Researcher: The target is a bacterial acyl-CoA-binding protein, ACBP: MVTDQEFQQAVSQSQQLSKRPSNEELLKLYALYKQATEGDVKGERPGGFDFKAMAKYGAWEEQKGKSAEQAKQEYVALVSGLQQRLG

The starting nanobody, numbered sequentially, is: QVQLVESGGGLVQPGGSLRLSCAASGFISRIYAIGWYRQAPGKQRELVARFTIARGINYADSVKGRFTISGDNAKNTVYLQMNSLKPEDTAVYYCNALLRLRSGSTRYYDYWGQGTQVTVSS

Folding the sequences together gives this model.
Amino acid sequence: MVTDQEFQQAVSQSQQLSKRPSNEELLKLYALYKQATEGDVKGERPGGFDFKAMAKYGAWEEQKGKSAEQAKQEYVALVSGLQQRLG
Amino acid sequence: QVQLVESGGGLVQPGGSLRLSCAASGFISRIYAIGWYRQAPGKQRELVARFTIARGINYADSVKGRFTISGDNAKNTVYLQMNSLKPEDTAVYYCNALLRLRSGSTRYYDYWGQGTQVTVSS
Repeated sequence: MVTDQEFQQAVSQSQQLSKRPSNEELLKLYALYKQATEGDVKGERPGGFDFKAMAKYGAWEEQKGKSAEQAKQEYVALVSGLQQRLG
Repeated sequence: QVQLVESGGGLVQPGGSLRLSCAASGFISRIYAIGWYRQAPGKQRELVARFTIARGINYADSVKGRFTISGDNAKNTVYLQMNSLKPEDTAVYYCNALLRLRSGSTRYYDYWGQGTQVTVSS
């Protein structure tokens, strides 16, 4: 179980990586953050084929059902792994 | 189910450009991936460019920097902009959609358009 302080530290650390994570990793960070702070995905899937908006919605939707606690734990773990690999 | 209709193919000189369109209809809210494949004479069908929900865009190495997949926000249409065309890009280009009808299912359903011919020749 991660504390709110540990979660906020991971959020700060994710913004200070020496190298940029892949687009997939950035989407995962975004999705876990949204799940942890706002819960399950809300609203309709974006209309048309707006790929950027669809990717964000889809990544968040994949986290549906996770508790805030679980999403925070996964977020912290992902950032820890990124720090080891990307500095 | 989903229906896919390609257009925009044709004959073009090397170095030229074409834009392919894929108009989608039906259960497009269930689309998990959509993109373009091609099949040249005597070769197997190969991935060109694909958008996967939650994963983003992927291109074949042979087309990176020359081809761009995009979508139209106001329409249910996906485009393939093909620049700097080469004779080896000659192929039938197919729009493909992969649907996942149930959340959590490992079962995916492929839908294909009928294809549009692109010929790059002097």

Modeller: All structures and effects discussed here are computed predictions, plausible but unverified by experiment.

Researcher: What does F51Y do in the binder's CDR2?

Modeller: Predicted affinity decreases sharply. The binder's Phe51 lies against the target's Phe51, Met54 and Ala55, whereas tyrosine yields no reliable pose. This nonpolar patch may accommodate the added hydroxyl poorly.

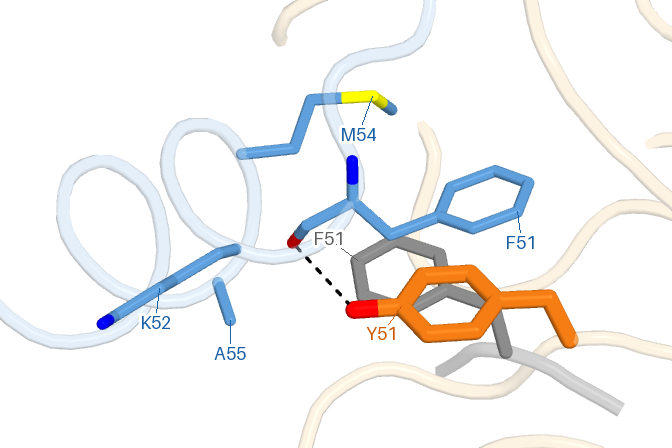
F51Y near target Phe51, Met54 and Ala55, with the old side chain gray, the new one orange and target residues blue. These views use one predicted model apiece and draw its polar contacts as dashes; the text goes by what most predictions agree on, which may be fewer bonds.

Researcher: And F51L?

Modeller: It ranks far worse, with no dependable placement on the target. Leucine keeps the hydrophobic character but swaps a flat ring for a branched shape, so hydrophobicity alone seems insufficient here.

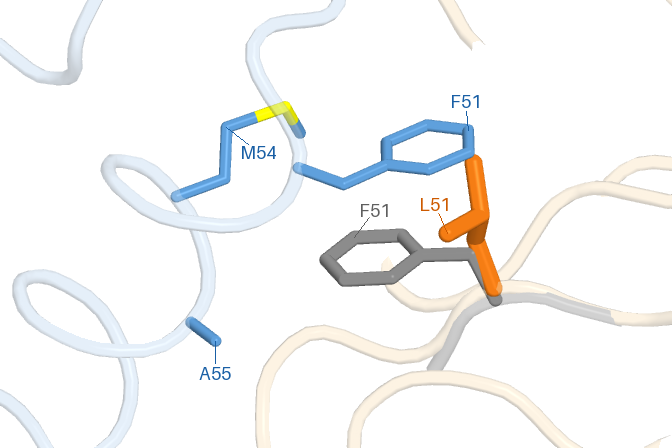
F51L laid onto the earlier pose, near target Phe51, Met54 and Ala55.

Researcher: What about F51V with A54L, also in CDR2?

Modeller: The pair is strongly disfavored by the calculation. The binder's Ala54 touches target Ala59 and Glu62, and leucine might crowd that helix. With two substitutions and no reliable pose, the cause stays open.

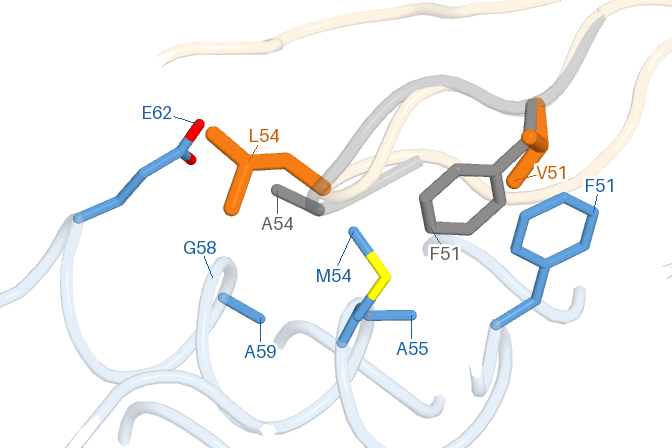
F51V and A54L laid onto the earlier pose, near target Phe51, Met54, Ala59 and Glu62.

Researcher: How do A54E and R55W fare?

Modeller: They give a much poorer predicted binder, without a settled pose. The binder's Arg55 forms salt bridges with target Glu24 and Glu62. Tryptophan cannot replace those, and the new glutamate could repel Glu62.

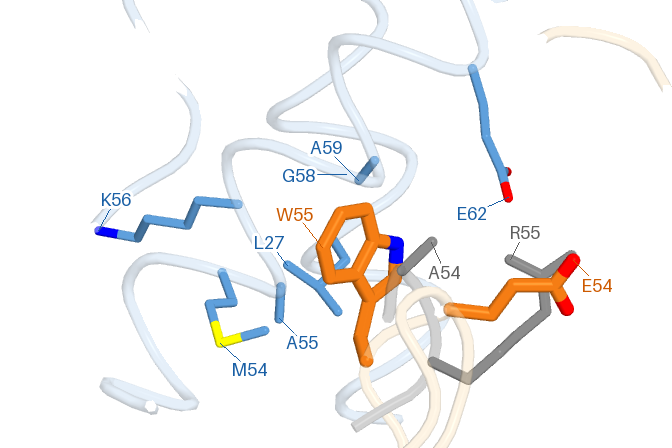
A54E and R55W laid onto the earlier pose, near target Ala55, Ala59 and Glu62.

Researcher: Suppose I34V in CDR1 accompanies F51S.

Modeller: Predicted affinity increases, and this mutant becomes the parent sequence. Binder residue 34 switches from target Phe49 to Phe51, while serine touches only target Phe51. The binder's Ile31 gains contact with target Gly48, and its framework Asn73 leaves Asp50 to touch Gly47 and hydrogen-bond to the Gly48 backbone. The smaller side chains may together let the target's loop settle differently.

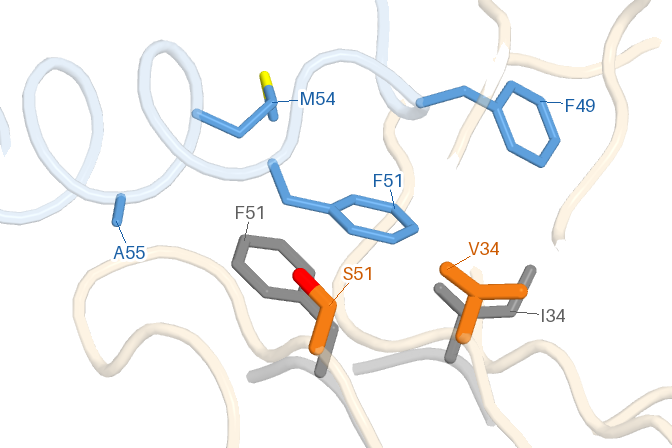
I34V and F51S near target Phe49, Phe51, Met54 and Ala55.

Researcher: What does A54G do on that background?

Modeller: It ranks better and is carried forward. Alanine rests against target Gly58 and Glu62, whereas glycine makes a backbone-to-backbone hydrogen bond with target Met54. The binder's Ile31 also gains a backbone hydrogen bond to target Arg45. Removing the methyl group probably lets CDR2 approach the helix more closely.

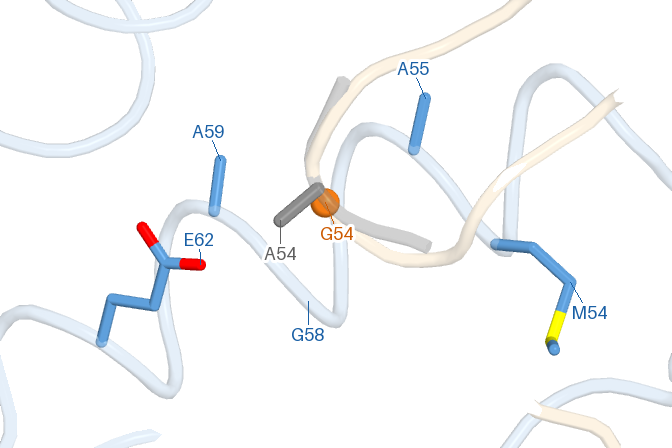
A54G near target Met54, Gly58 and Glu62.

Researcher: What about R30H and I31F in CDR1?

Modeller: The mutant is a poorer predicted binder. Histidine removes Arg30's like-charge approach to target Arg45, but makes no lasting contact itself. Phenylalanine still touches target Phe49, yet loses Ile31's Gly48 contact and backbone bond to Arg45. Those losses may outweigh any relief of repulsion.

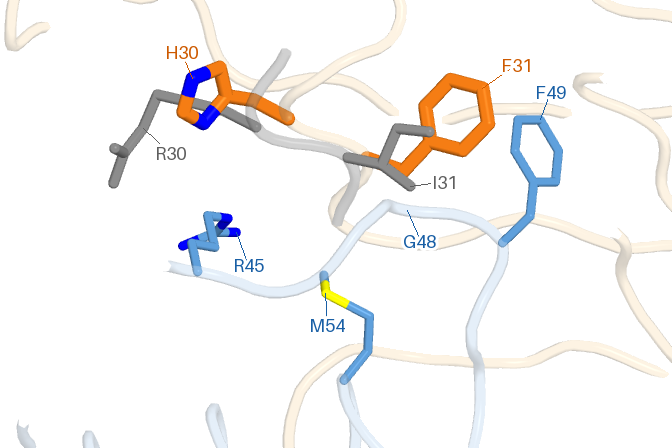
R30H and I31F, with target Arg45, Gly48 and Phe49.

Researcher: And R30W with I53M in CDR2?

Modeller: The ranking is essentially unchanged, so the parent sequence stays. Tryptophan lies against target Arg45 without the like charge. Methionine keeps Ile53's contacts with target Met54 and Gly58 and reaches Arg45 and Tyr57, while binder Ser29 gains a backbone bond to Arg45. These added contacts bring no evident predicted benefit.

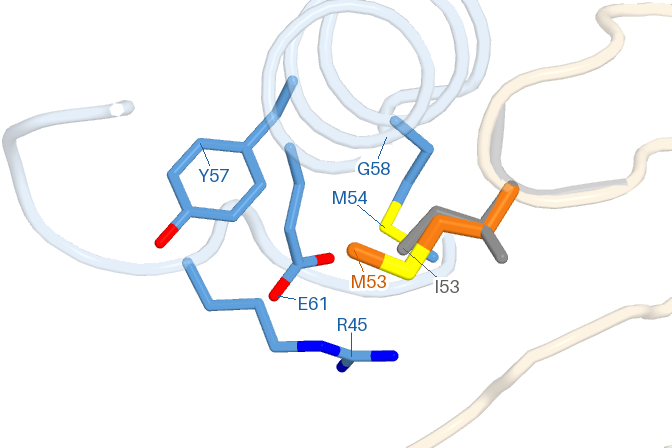
I53M near target Arg45, Met54, Tyr57 and Gly58.

Researcher: What happens with S51D and G54D?

Modeller: Predicted affinity decreases steeply, and no credible pose emerges. One carboxylate replaces the serine beside target Phe51, and the other replaces the glycine bonded to target Met54. Burying charge or approaching target Glu62 could each be costly.

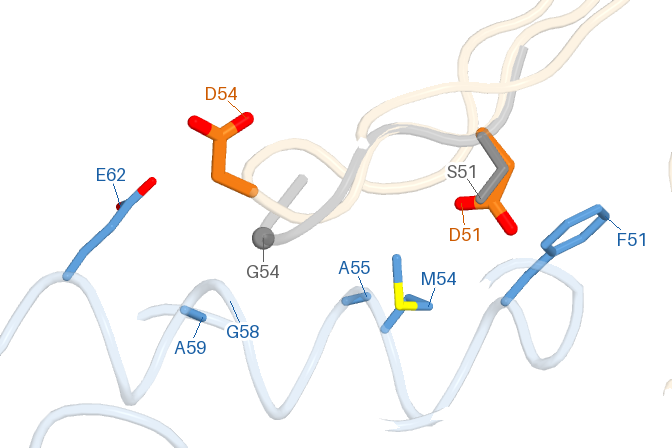
S51D and G54D laid onto the earlier pose, near target Phe51, Met54 and Glu62.

Researcher: How about S51F with T106R in CDR3?

Modeller: That ranks far worse and cannot be placed reliably. The binder's Thr106 has no stable target contact to lose. The restored ring might disrupt the fit around target Phe51, though an indirect effect of arginine remains possible.

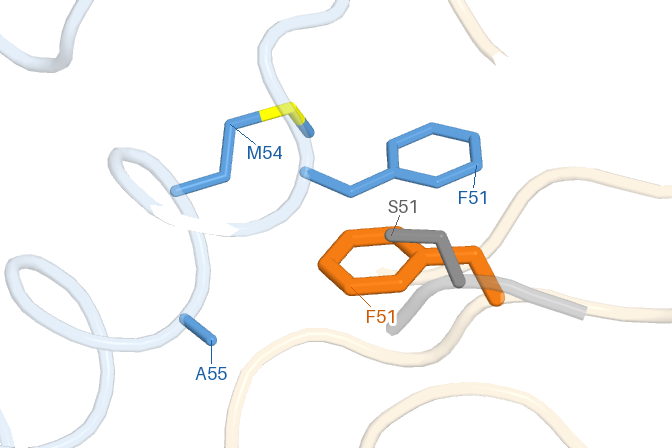
S51F near target Phe51, Met54 and Ala55.

Researcher: And S51F with G54A?

Modeller: The calculation strongly disfavors it. The ring again touches target Phe51, Met54 and Ala55, but alanine contacts Glu62 in place of glycine's backbone bond to Met54. Binder Ser29 gains a bond to target Arg45 and Val34 touches Phe49, while binder Ile31 and Asn73 lose Gly48 and Gly47, respectively. The added bulk seems to shift the fit unfavorably.

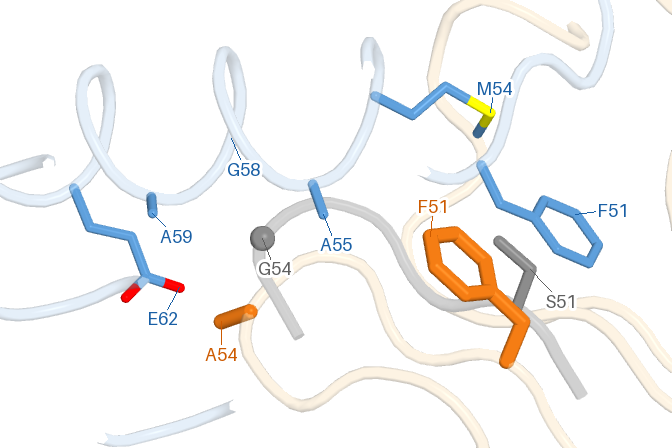
S51F and G54A near target Phe51, Met54, Ala55 and Glu62.

Researcher: What do I28L and V34G do in CDR1?

Modeller: They make a much poorer predicted binder. Leucine contacts target Gly48 and Phe49, where isoleucine only grazes Phe49, but glycine gives up most of valine's contact with target Phe51. Binder Ile57 also loses that ring, and Ile31 loses its bond to target Arg45. Stripping the packing around target Phe51 is a plausible cause.

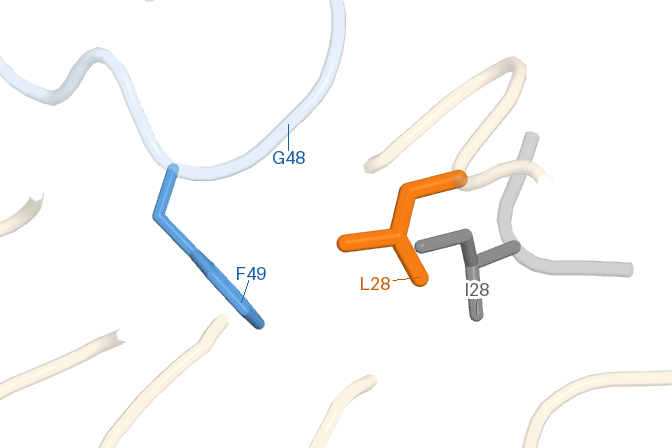
I28L near target Gly48 and Phe49.

Researcher: Does S103E in CDR3 matter?

Modeller: Predicted affinity stays about level, and the substitution is not kept. Neither serine nor glutamate holds a contact with the target, although binder Arg30 no longer sits close to target Arg45.

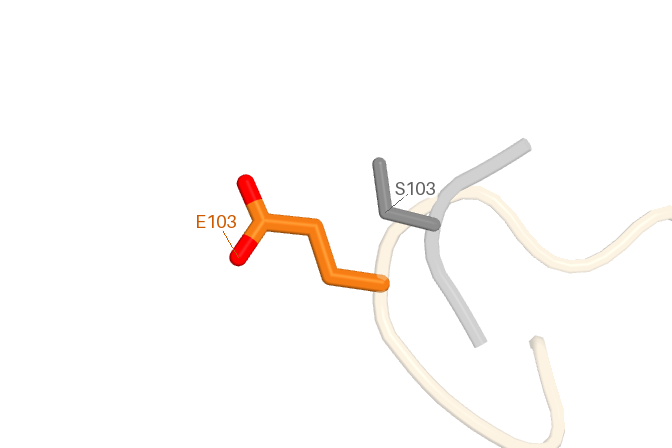
S103E, with no target residue close enough to be drawn.

Researcher: What about I53W and G56V in CDR2?

Modeller: The mutant ranks far worse, with no trustworthy pose. The binder's Ile53 rests on target Met54 and Gly58, and its Gly56 skims Leu27 and Ala55. Tryptophan may be too bulky, or valine may strain a loop shape that glycine permits.

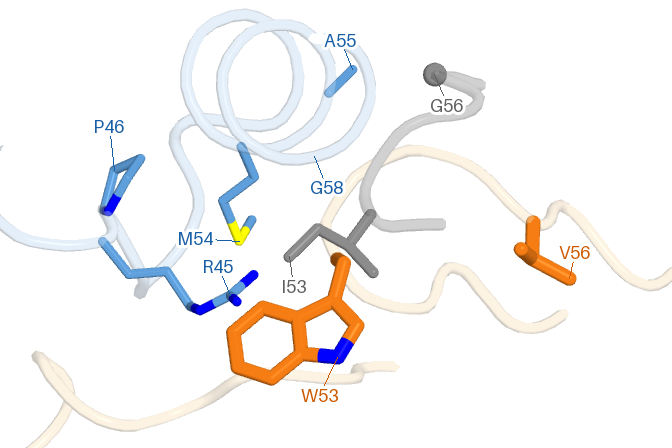
I53W and G56V near target Arg45, Met54, Ala55 and Gly58.

Researcher: And I31E with I53V?

Modeller: Predicted affinity decreases. Glutamate touches target Gly48 and hydrogen-bonds to its backbone, but loses isoleucine's Phe49 contact and backbone bond to Arg45. Valine keeps target Met54 but no longer reaches Gly58. The new polar contact apparently fails to offset these losses.

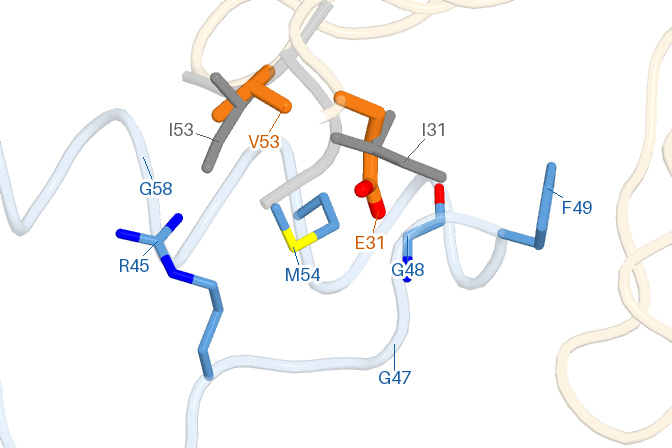
I31E and I53V near target Arg45, Gly48, Phe49, Met54 and Gly58.

Researcher: How do Y32N in CDR1 and R102S in CDR3 fare?

Modeller: The calculation favors this mutant, which becomes the parent sequence. Tyrosine has no lasting target contact, whereas asparagine hydrogen-bonds to target Arg45. Binder Ser29 adds a backbone bond to that arginine, and Arg30's like-charge approach disappears. Binder position 102 stays out of steady contact. The bonds around Arg45 are a likely explanation, but neither substitution is isolated.

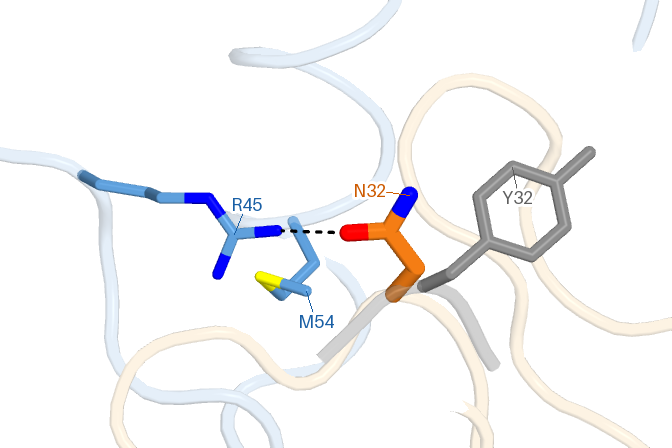
Y32N near target Arg45 and Met54.

Researcher: What do S51F and G54A do in this parent sequence?

Modeller: They rank far worse again, now without a reliable pose. They replace the serine against target Phe51 and the glycine bonded to target Met54, reinforcing the inference that this fit prefers the smaller pair.

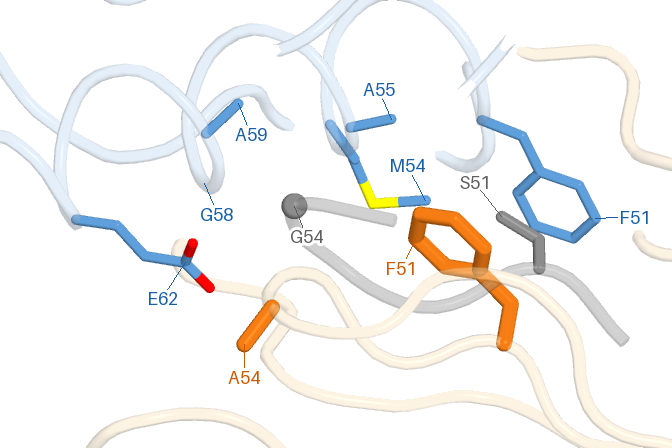
S51F and G54A near target Phe51, Met54, Gly58 and Glu62.

Researcher: And R30K with G56N?

Modeller: The calculation is about neutral, so neither is kept. Lysine, like arginine, only brushes target Arg45. Asparagine trades glycine's faint contacts with target Leu27 and Ala55 for contact with Asn23 and a hydrogen bond to its backbone, while binder Asn73 loses target Asp50. Gain and loss may cancel.

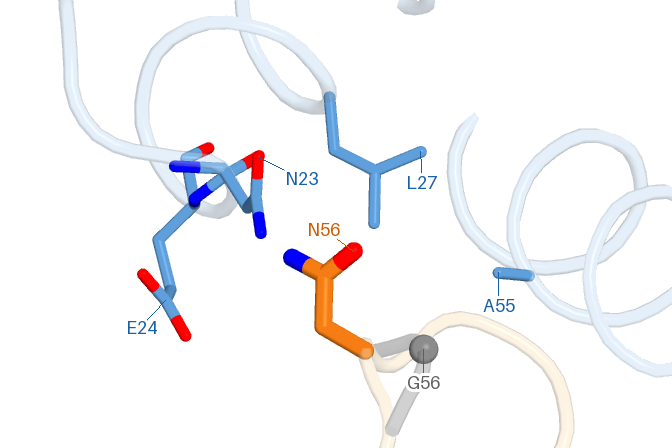
G56N near target Asn23, Glu24, Leu27 and Ala55.

Researcher: Which design ranks best overall?

Modeller: The one carrying Y32N, I34V, F51S, A54G and R102S. It ranks far better than the start and has a confidently predicted interface: QVQLVESGGGLVQPGGSLRLSCAASGFISRINAVGWYRQAPGKQRELVARSTIGRGINYADSVKGRFTISGDNAKNTVYLQMNSLKPEDTAVYYCNALLRLSSGSTRYYDYWGQGTQVTVSS

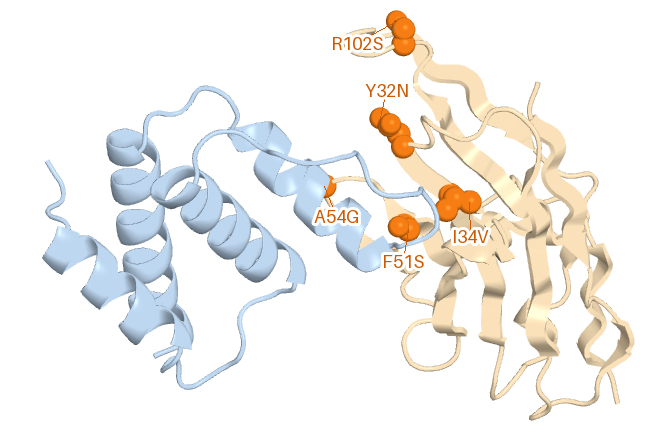
The final complex, with the target pale blue, the binder pale orange and side chains differing from the start as orange spheres.

Researcher: What does this target want from a binder?

Modeller: The predictions favor a largely hydrophobic cradle for the target's Phe49 and Phe51, built from CDR1, CDR2 and framework. The binder's Ala24, Ile31 and Asn76 meet the first ring, its Ser51, Ile57 and Ile69 meet the second, and Val34 and Val78 touch both. Binder Asn73 hydrogen-bonds to the target's Phe49 backbone.

Target Arg45 suits neutral hydrogen-bond partners: the binder's Asn32 and the backbones of Ser29 and Ile31. Along the target's helix, the predictions favor a medium-sized hydrophobic residue at binder position 53, glycine at 54 for the backbone bond to Met54, and Arg55 pairing with Glu62. CDR3 makes no steady contact.

Mutants that add bulk or negative charge at binder positions 51 and 54, remove the side chain at 34, or replace Ile31 are disfavored, though most of that evidence comes from paired substitutions. Extra contacts alone do not ensure higher predicted affinity.